The binder covers a patch of helices and loops on a non-canonical purine NTP pyrophosphatase (RdgB/HAM1 family) from unclassified Candidatus Micrarchaeota. This surface mixes aromatic and aliphatic side chains with charged ones.

Target sequence: MNLLFATTNKGKLEEARSVLSPAKICSVSIELFEPREEGQLAVAEAKAGQALKAVGKPVFVEDSCFYLDAYPGFPGEYSKLVVRKIGVRGVLKLLEGRQRGARFVTILAFAAPRKRLKIFKGECRGRVLERIAGKPREGMHYDSIFAPTGAKKSFARMNKAEKSAYSHRGKALRAFAKWLVKQNDA

Starting minibinder, 63 residues: HPPRPGVSPAEHEERRARARYWIDIAEAFRDEFAGDPGSALYQGIVSLIAEFKRIFRKTFGPL

The two are predicted to dock like this:
């Protein structure tokens, strides 16, 4: 089975290839508009619609957000903006004296011609550490301050397979993989 | 500023209130560091507030 993934992020592509094996995952480099003010689901739906229009074939997208329990809904769709403006050190300062629970959420959207959009969700709960731990992979800026529940180290200190077992994206991809098997069995 | 099609009035108002809350939190955070206005952190917070206000005005109208 050949699947198109509209992403420019090599780490996301590698994770998708690992989880969706033996399916062949081809990346498509398209600039996708994100209506962030409408929330994570709306962003994923908009990205899927744009990707389908651009490639004209079955394609999936994902959108991942970081949420702090101390500030409900925040930073959400503005996760990249916040870390760009104040850094992970600024996020640590924002949490001084506050609860440190946090979660990552992925919404994966699969679009195909003349078919309803299919949505898969993955969540990874954990906590924000009191200090930076490890060197994050490119584009994964929050990984150095986040430890998933049940783990003793940050995402930044995990190898790719270990991170994928805990991660929001790994969970969404596994749900998608299960659905794909059921479509082939029907 | 009316809600987009498919967004309930209640959901739109909750989004507006949350967006206002983030501006309030960011301003309180800036004020906590007002003793060092030349710092990279303080300037980053000021920039973040400006961006949140721009988004708010575009989406929900006047503050």
């Amino acid at each position: 089975m050949n699947l198109l993934f509209a992403t420019t992020n090599k780490g996301k592509l590698e994770e998708a290839r690992s989880v969706l094996s033996p399916a062949k995952i081809c990346s498509v480099s398209i600039e996708l508009f994100e209506p962030r003010e409408e929330g994570q689901l709306a962003v994923a739906e908009a990205k899927a619609g744009q990707a389908l229009k651009a490639v004209g074939k079955p394609v999936f997208v994902e959108d991942s957000c970081f949420y702090l329990d101390a500030y409900p809904g925040f930073p959400g769709e503005y996760s990249k903006l916040v870390v760009r403006k104040i850094g992970v050190r600024g996020v640590l300062k924002l949490l001084e004296g506050r609860q440190r629970g946090a979660r990552f959420v992925t919404i994966l959207a699969f679009a195909a011609p003349r078919k309803r959009l299919k949505i898969f969700k993955g969540e990874c709960r954990g906590r924000v550490l009191e200090r930076i731990a490890g060197k994050p992979r490119e584009g994964m800026h929050y990984d150095s301050i986040f430890a998933p529940t049940g783990a003793k180290k940050s995402f930044a200190r995990m190898n790719k397979a270990e991170k994928s077992a805990y991660s929001h994206r790994g969970k969404a991809l596994r749900a998608f993989a299960k659905w794909l098997v059921k479509q082939n069995d029907a | 500023h009316p809600p987009r099609p498919g967004v309930s009035p209640a959901e739109h108002e909750e989004r507006r209130a949350r967006a206002r809350y983030w501006i309030d939190i960011a301003e309180a955070f800036r004020d906590e560091f007002a003793g060092d206005p030349g710092s990279a952190l303080y300037q980053g917070i000021v920039s973040l507030i400006a961006e949140f206000k721009r988004i708010f005005r575009k989406t929900f109208g006047p503050l």

All structures and effects on binding here are a prediction model's presumably reasonable guesses, not measurements. Mutations are always in the binder, and each mutant is built from and compared with the template, the best design so far.

What happens with L48Q, given that L48, in the binder's second helix, rests against the target's L81, V82 and K85?

Prediction: The mutant ranks far worse, and no reliable pose emerges. A polar amide is probably a poor substitute for leucine on this greasy surface.

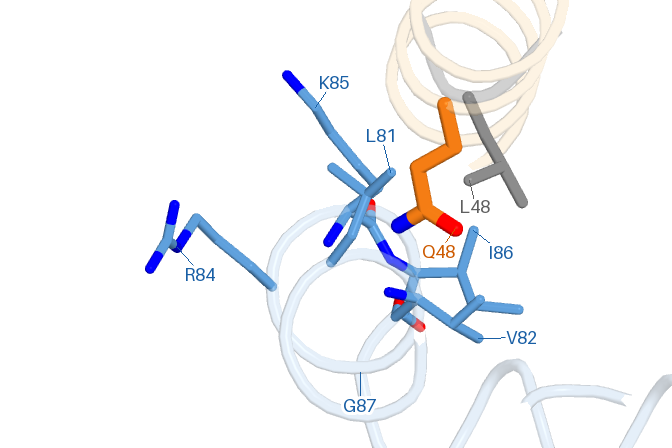
L48Q, laid onto the template's pose, with the old side chain gray, the new one orange and target residues, including L81, V82 and K85, blue. The close-ups each come from a single predicted structure, whose polar contacts are dashed; the discussion ignores those that don't recur across predictions.

How does L48P fare in place of that same leucine?

Prediction: Computed binding goes down sharply, again without a trustworthy pose. Proline offers less hydrophobic reach and likely distorts the helix.

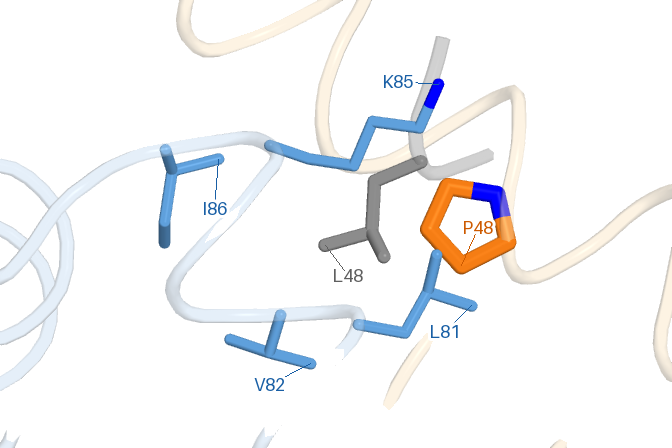
L48P near target L81, V82, K85 and I86.

What if L48W comes with W22M, in the first helix, where W22 touches the target's G73 and F74?

Prediction: The rank hardly moves. M22 keeps the F74 contact, while W48 reaches target F74, V82, K85, I86 and L94, and two contacts further along the second helix disappear. Position 48 seems to accept another hydrophobic shape, at least in this pairing.

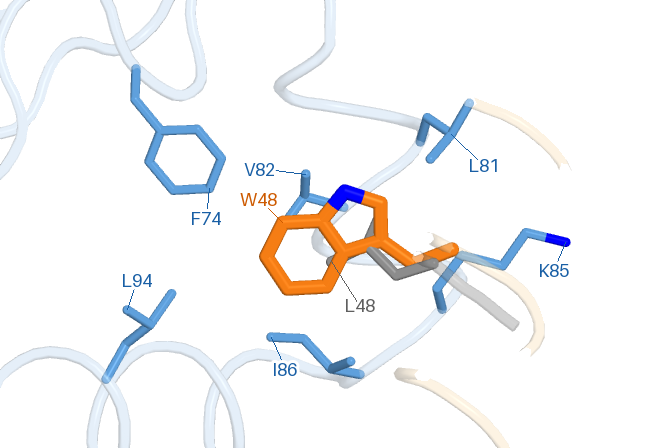
L48W among target F74, V82, K85, I86 and L94.

The binder's loop residue R4 forms a salt bridge with target E38. What does R4I do?

Prediction: It is predicted to be harmless. Isoleucine still touches E38, suggesting that this charge pair is dispensable.

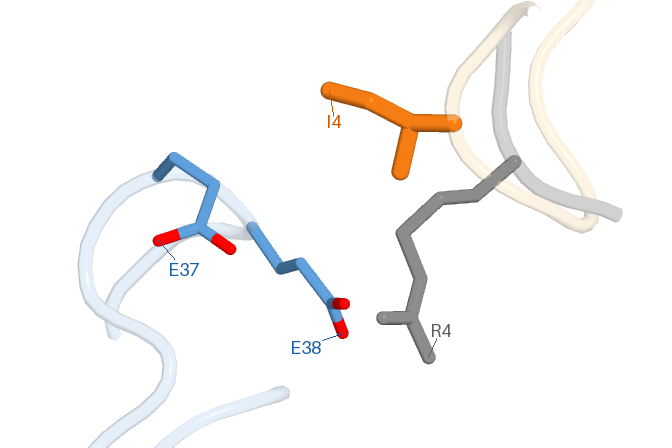
R4I beside target E37 and E38.

F29 lies against the target's K93 and L94, and S47 hydrogen-bonds to its K85. What follows from F29D with S47Q?

Prediction: Predicted affinity is much lower, and the binder cannot be placed with confidence. Putting a carboxylate against L94 may be costly, though either mutation could be responsible.

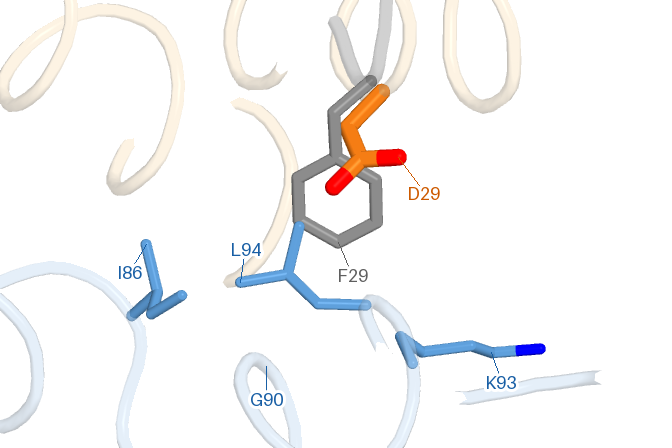
F29D near target G90, K93 and L94.

What about L41G, where the second helix's leucine meets target I86?

Prediction: Computed binding holds level. Glycine makes no lasting contact, while the binder's F29 now touches target G90. The leucine apparently contributes little.

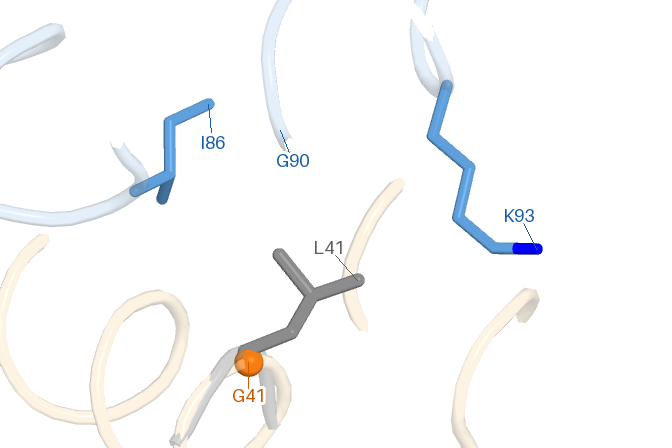
L41G with target I86, G90 and K93.

And W22H, replacing the tryptophan that lies on target G73 and F74?

Prediction: This mutant ranks better and becomes the template. H22 touches target F74 and Y78, so a smaller, more polar side chain may fit this aromatic loop more comfortably.

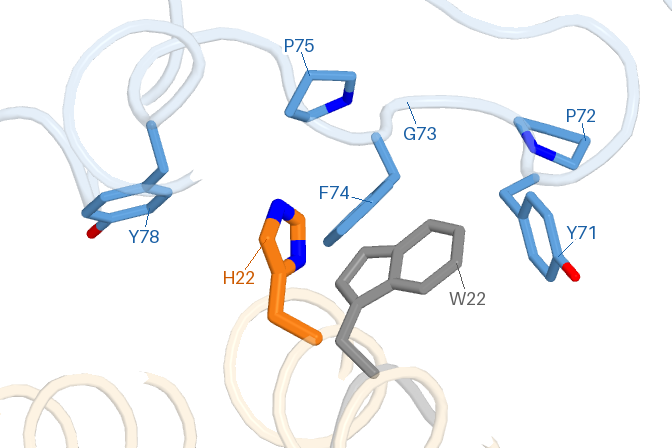
W22H beside target G73, F74, P75 and Y78.

F29 contacts target K93 and L94, and L41 now contacts I86 and K93. How do F29S and L41F fare together?

Prediction: Predicted affinity is about the same. S29 only grazes L94, but F41 covers target I86, G90 and K93, and the binder's I45 reaches I86. The new ring may compensate for the lost one.

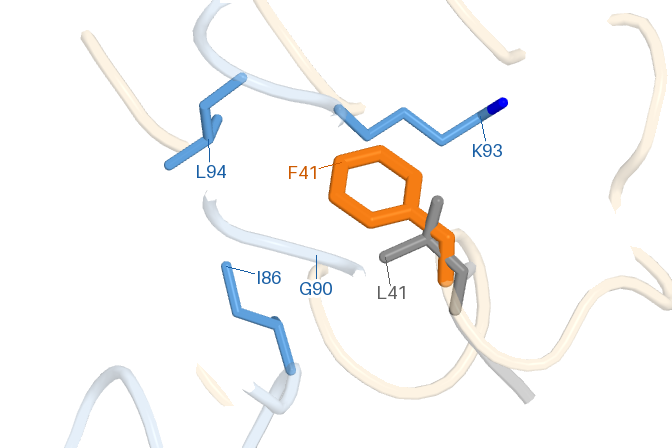
L41F with target I86, G90, K93 and L94.

In the first helix, R15 forms a salt bridge with target E38, and F33 leans on target K93. What comes of R15D with F33E?

Prediction: The pair is predicted to boost binding, and both mutations enter the template. D15 touches target E37 and E38, and E33 stays against K93. The binder's R18 and H22 gain hydrogen bonds to the target backbone at E37 and P75, respectively, and R4 meets target P35. Aspartate beside two glutamates is hard to justify by charge, but a shorter side chain might let the helix settle, or E33 might suit the nearby lysine.

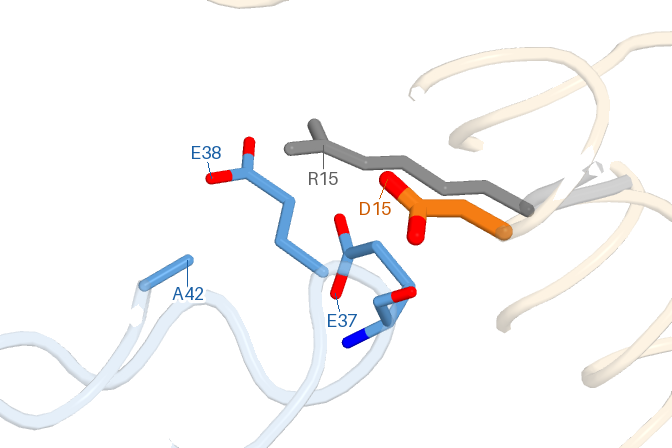
R15D near target E37, E38 and A42.

R18 bonds to the backbone of target E37, which F60 also touches. Where do R18K and F60L leave us?

Prediction: The mutant ranks alongside the template. K18 loses steady contact, while L60 stays on E37. New contacts, from binder Y21 to target P72 and binder F56 to target Y78, may offset the loss.

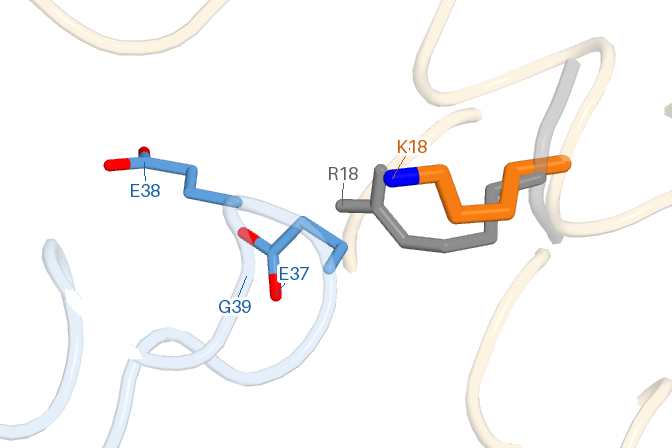
R18K near target E37, E38 and G39.

H22 touches target F74 and Y78 and bonds to the P75 backbone, while E32 forms a salt bridge with target R98. What do H22Q and E32D do?

Prediction: Together they are predicted to be harmless. Q22 keeps both aromatic neighbours, but the hydrogen bond and salt bridge disappear, so neither looks essential.

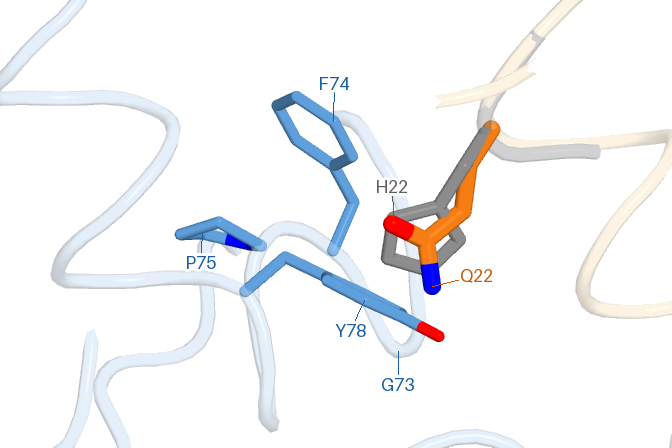
H22Q beside target F74, P75 and Y78.

What of E33Q with S47Y, where E33 rests on target K93 and S47 hydrogen-bonds to target K85?

Prediction: Computed binding is essentially unchanged. Each new residue still touches its lysine, although Y47 lacks the hydrogen bond. Simple contact may be enough at both positions.

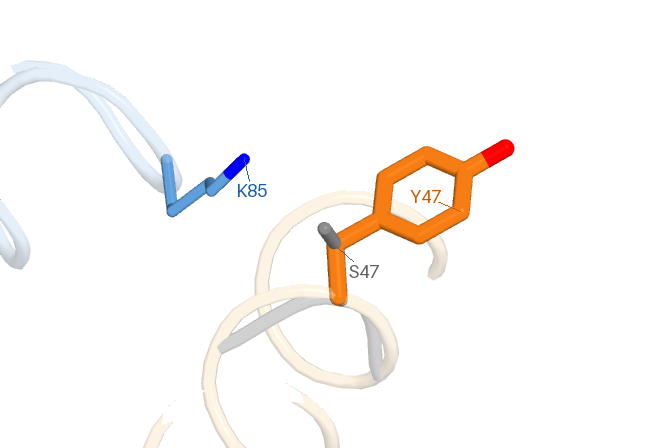
S47Y beside target K85.

How does H22Q fare alone, replacing the histidine at target F74, P75 and Y78?

Prediction: Predicted affinity stays level, and the template keeps H22. Glutamine again touches F74 and Y78 without the backbone bond, suggesting that modest size and polarity matter more than the ring.

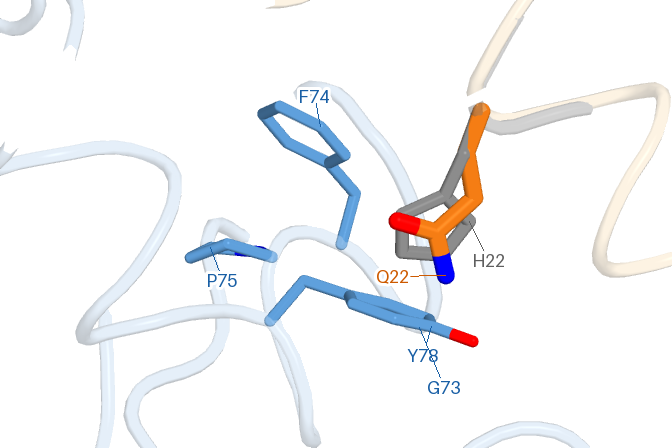
H22Q with target G73, F74, P75 and Y78.

D15 touches target E37 and E38, while A19, one helical turn along, has no steady partner. What happens with D15N and A19L?

Prediction: Computed binding goes up, and both are carried forward. N15 keeps the same neighbours, and L19 reaches target Y78. The binder's R18 gains a salt bridge with target E77, Y21 trades target Y71 for a backbone hydrogen bond at P72, and F52 leaves target F74. Removing a negative charge near the glutamates and covering the tyrosine are both plausible benefits, which this pair cannot separate.

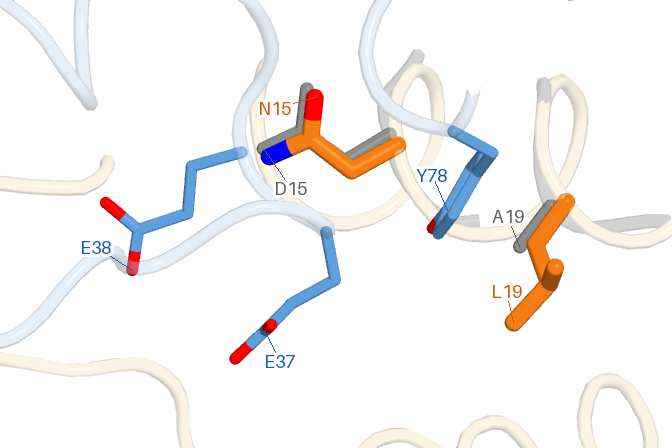
D15N and A19L with target E37, E38 and Y78.

E32 pairs with target R98, and F60 lies on target E37. What is the effect of E32Y with F60R?

Prediction: The combination is predicted to be harmful. Y32 only brushes target K93 and E96, and R60 finds no stable partner, although binder E33 gains a salt bridge with K93. Since losing the R98 bridge is tolerated with D32, tyrosine's bulk or the loss of a hydrophobic residue at 60 seems the likelier cause.

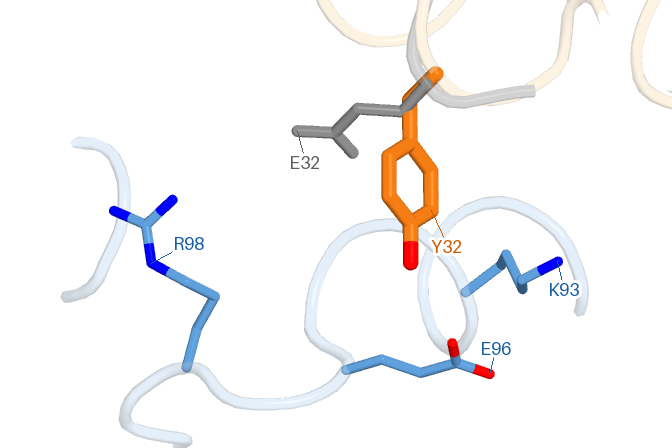
E32Y near target K93, E96 and R98.

In the second helix, E51 touches target L81 and T59 touches target E37. What do E51M and T59L bring?

Prediction: The rank is much the same. Both contacts persist, while binder R18 loses target E77 and Y21 no longer rests on target P72. The greasier side chains appear to offer no net advantage.

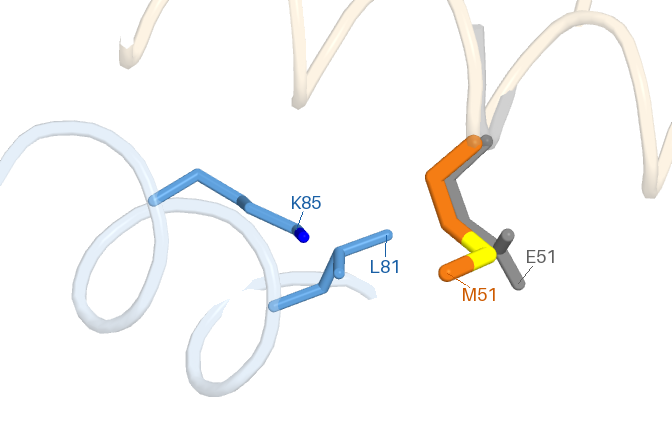
E51M beside target L81 and K85.

The best design overall carries R15N, A19L, W22H and F33E. It ranks far better than the start, and its predicted interface is confident.

Final sequence: HPPRPGVSPAEHEENRARLRYHIDIAEAFRDEEAGDPGSALYQGIVSLIAEFKRIFRKTFGPL

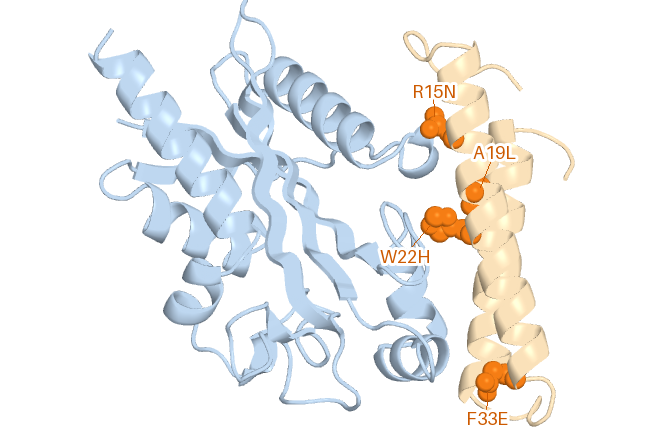
The final complex, with the target pale blue, the binder pale orange and side chains that differ from the start as orange spheres.

So what does this target want from a binder? The predictions favor a hydrophobic, helix-compatible residue at 48, against target L81, V82 and K85, and a medium-sized polar one at 22, histidine or glutamine, against target F74 and Y78. On the evidence of paired mutations, they also favor leucine at 19 over target Y78, neutral asparagine at 15 beside target E37 and E38, a polar residue at 33 near target K93, and a hydrophobic one at 60. An aromatic ring near target G90 and K93, supplied from 29 or perhaps 41, also seems welcome.

The salt bridges from 4 and 32 look optional. The predictions argue most strongly against glutamine or proline at 48 and against F29D with S47Q, and more moderately against E32Y with F60R.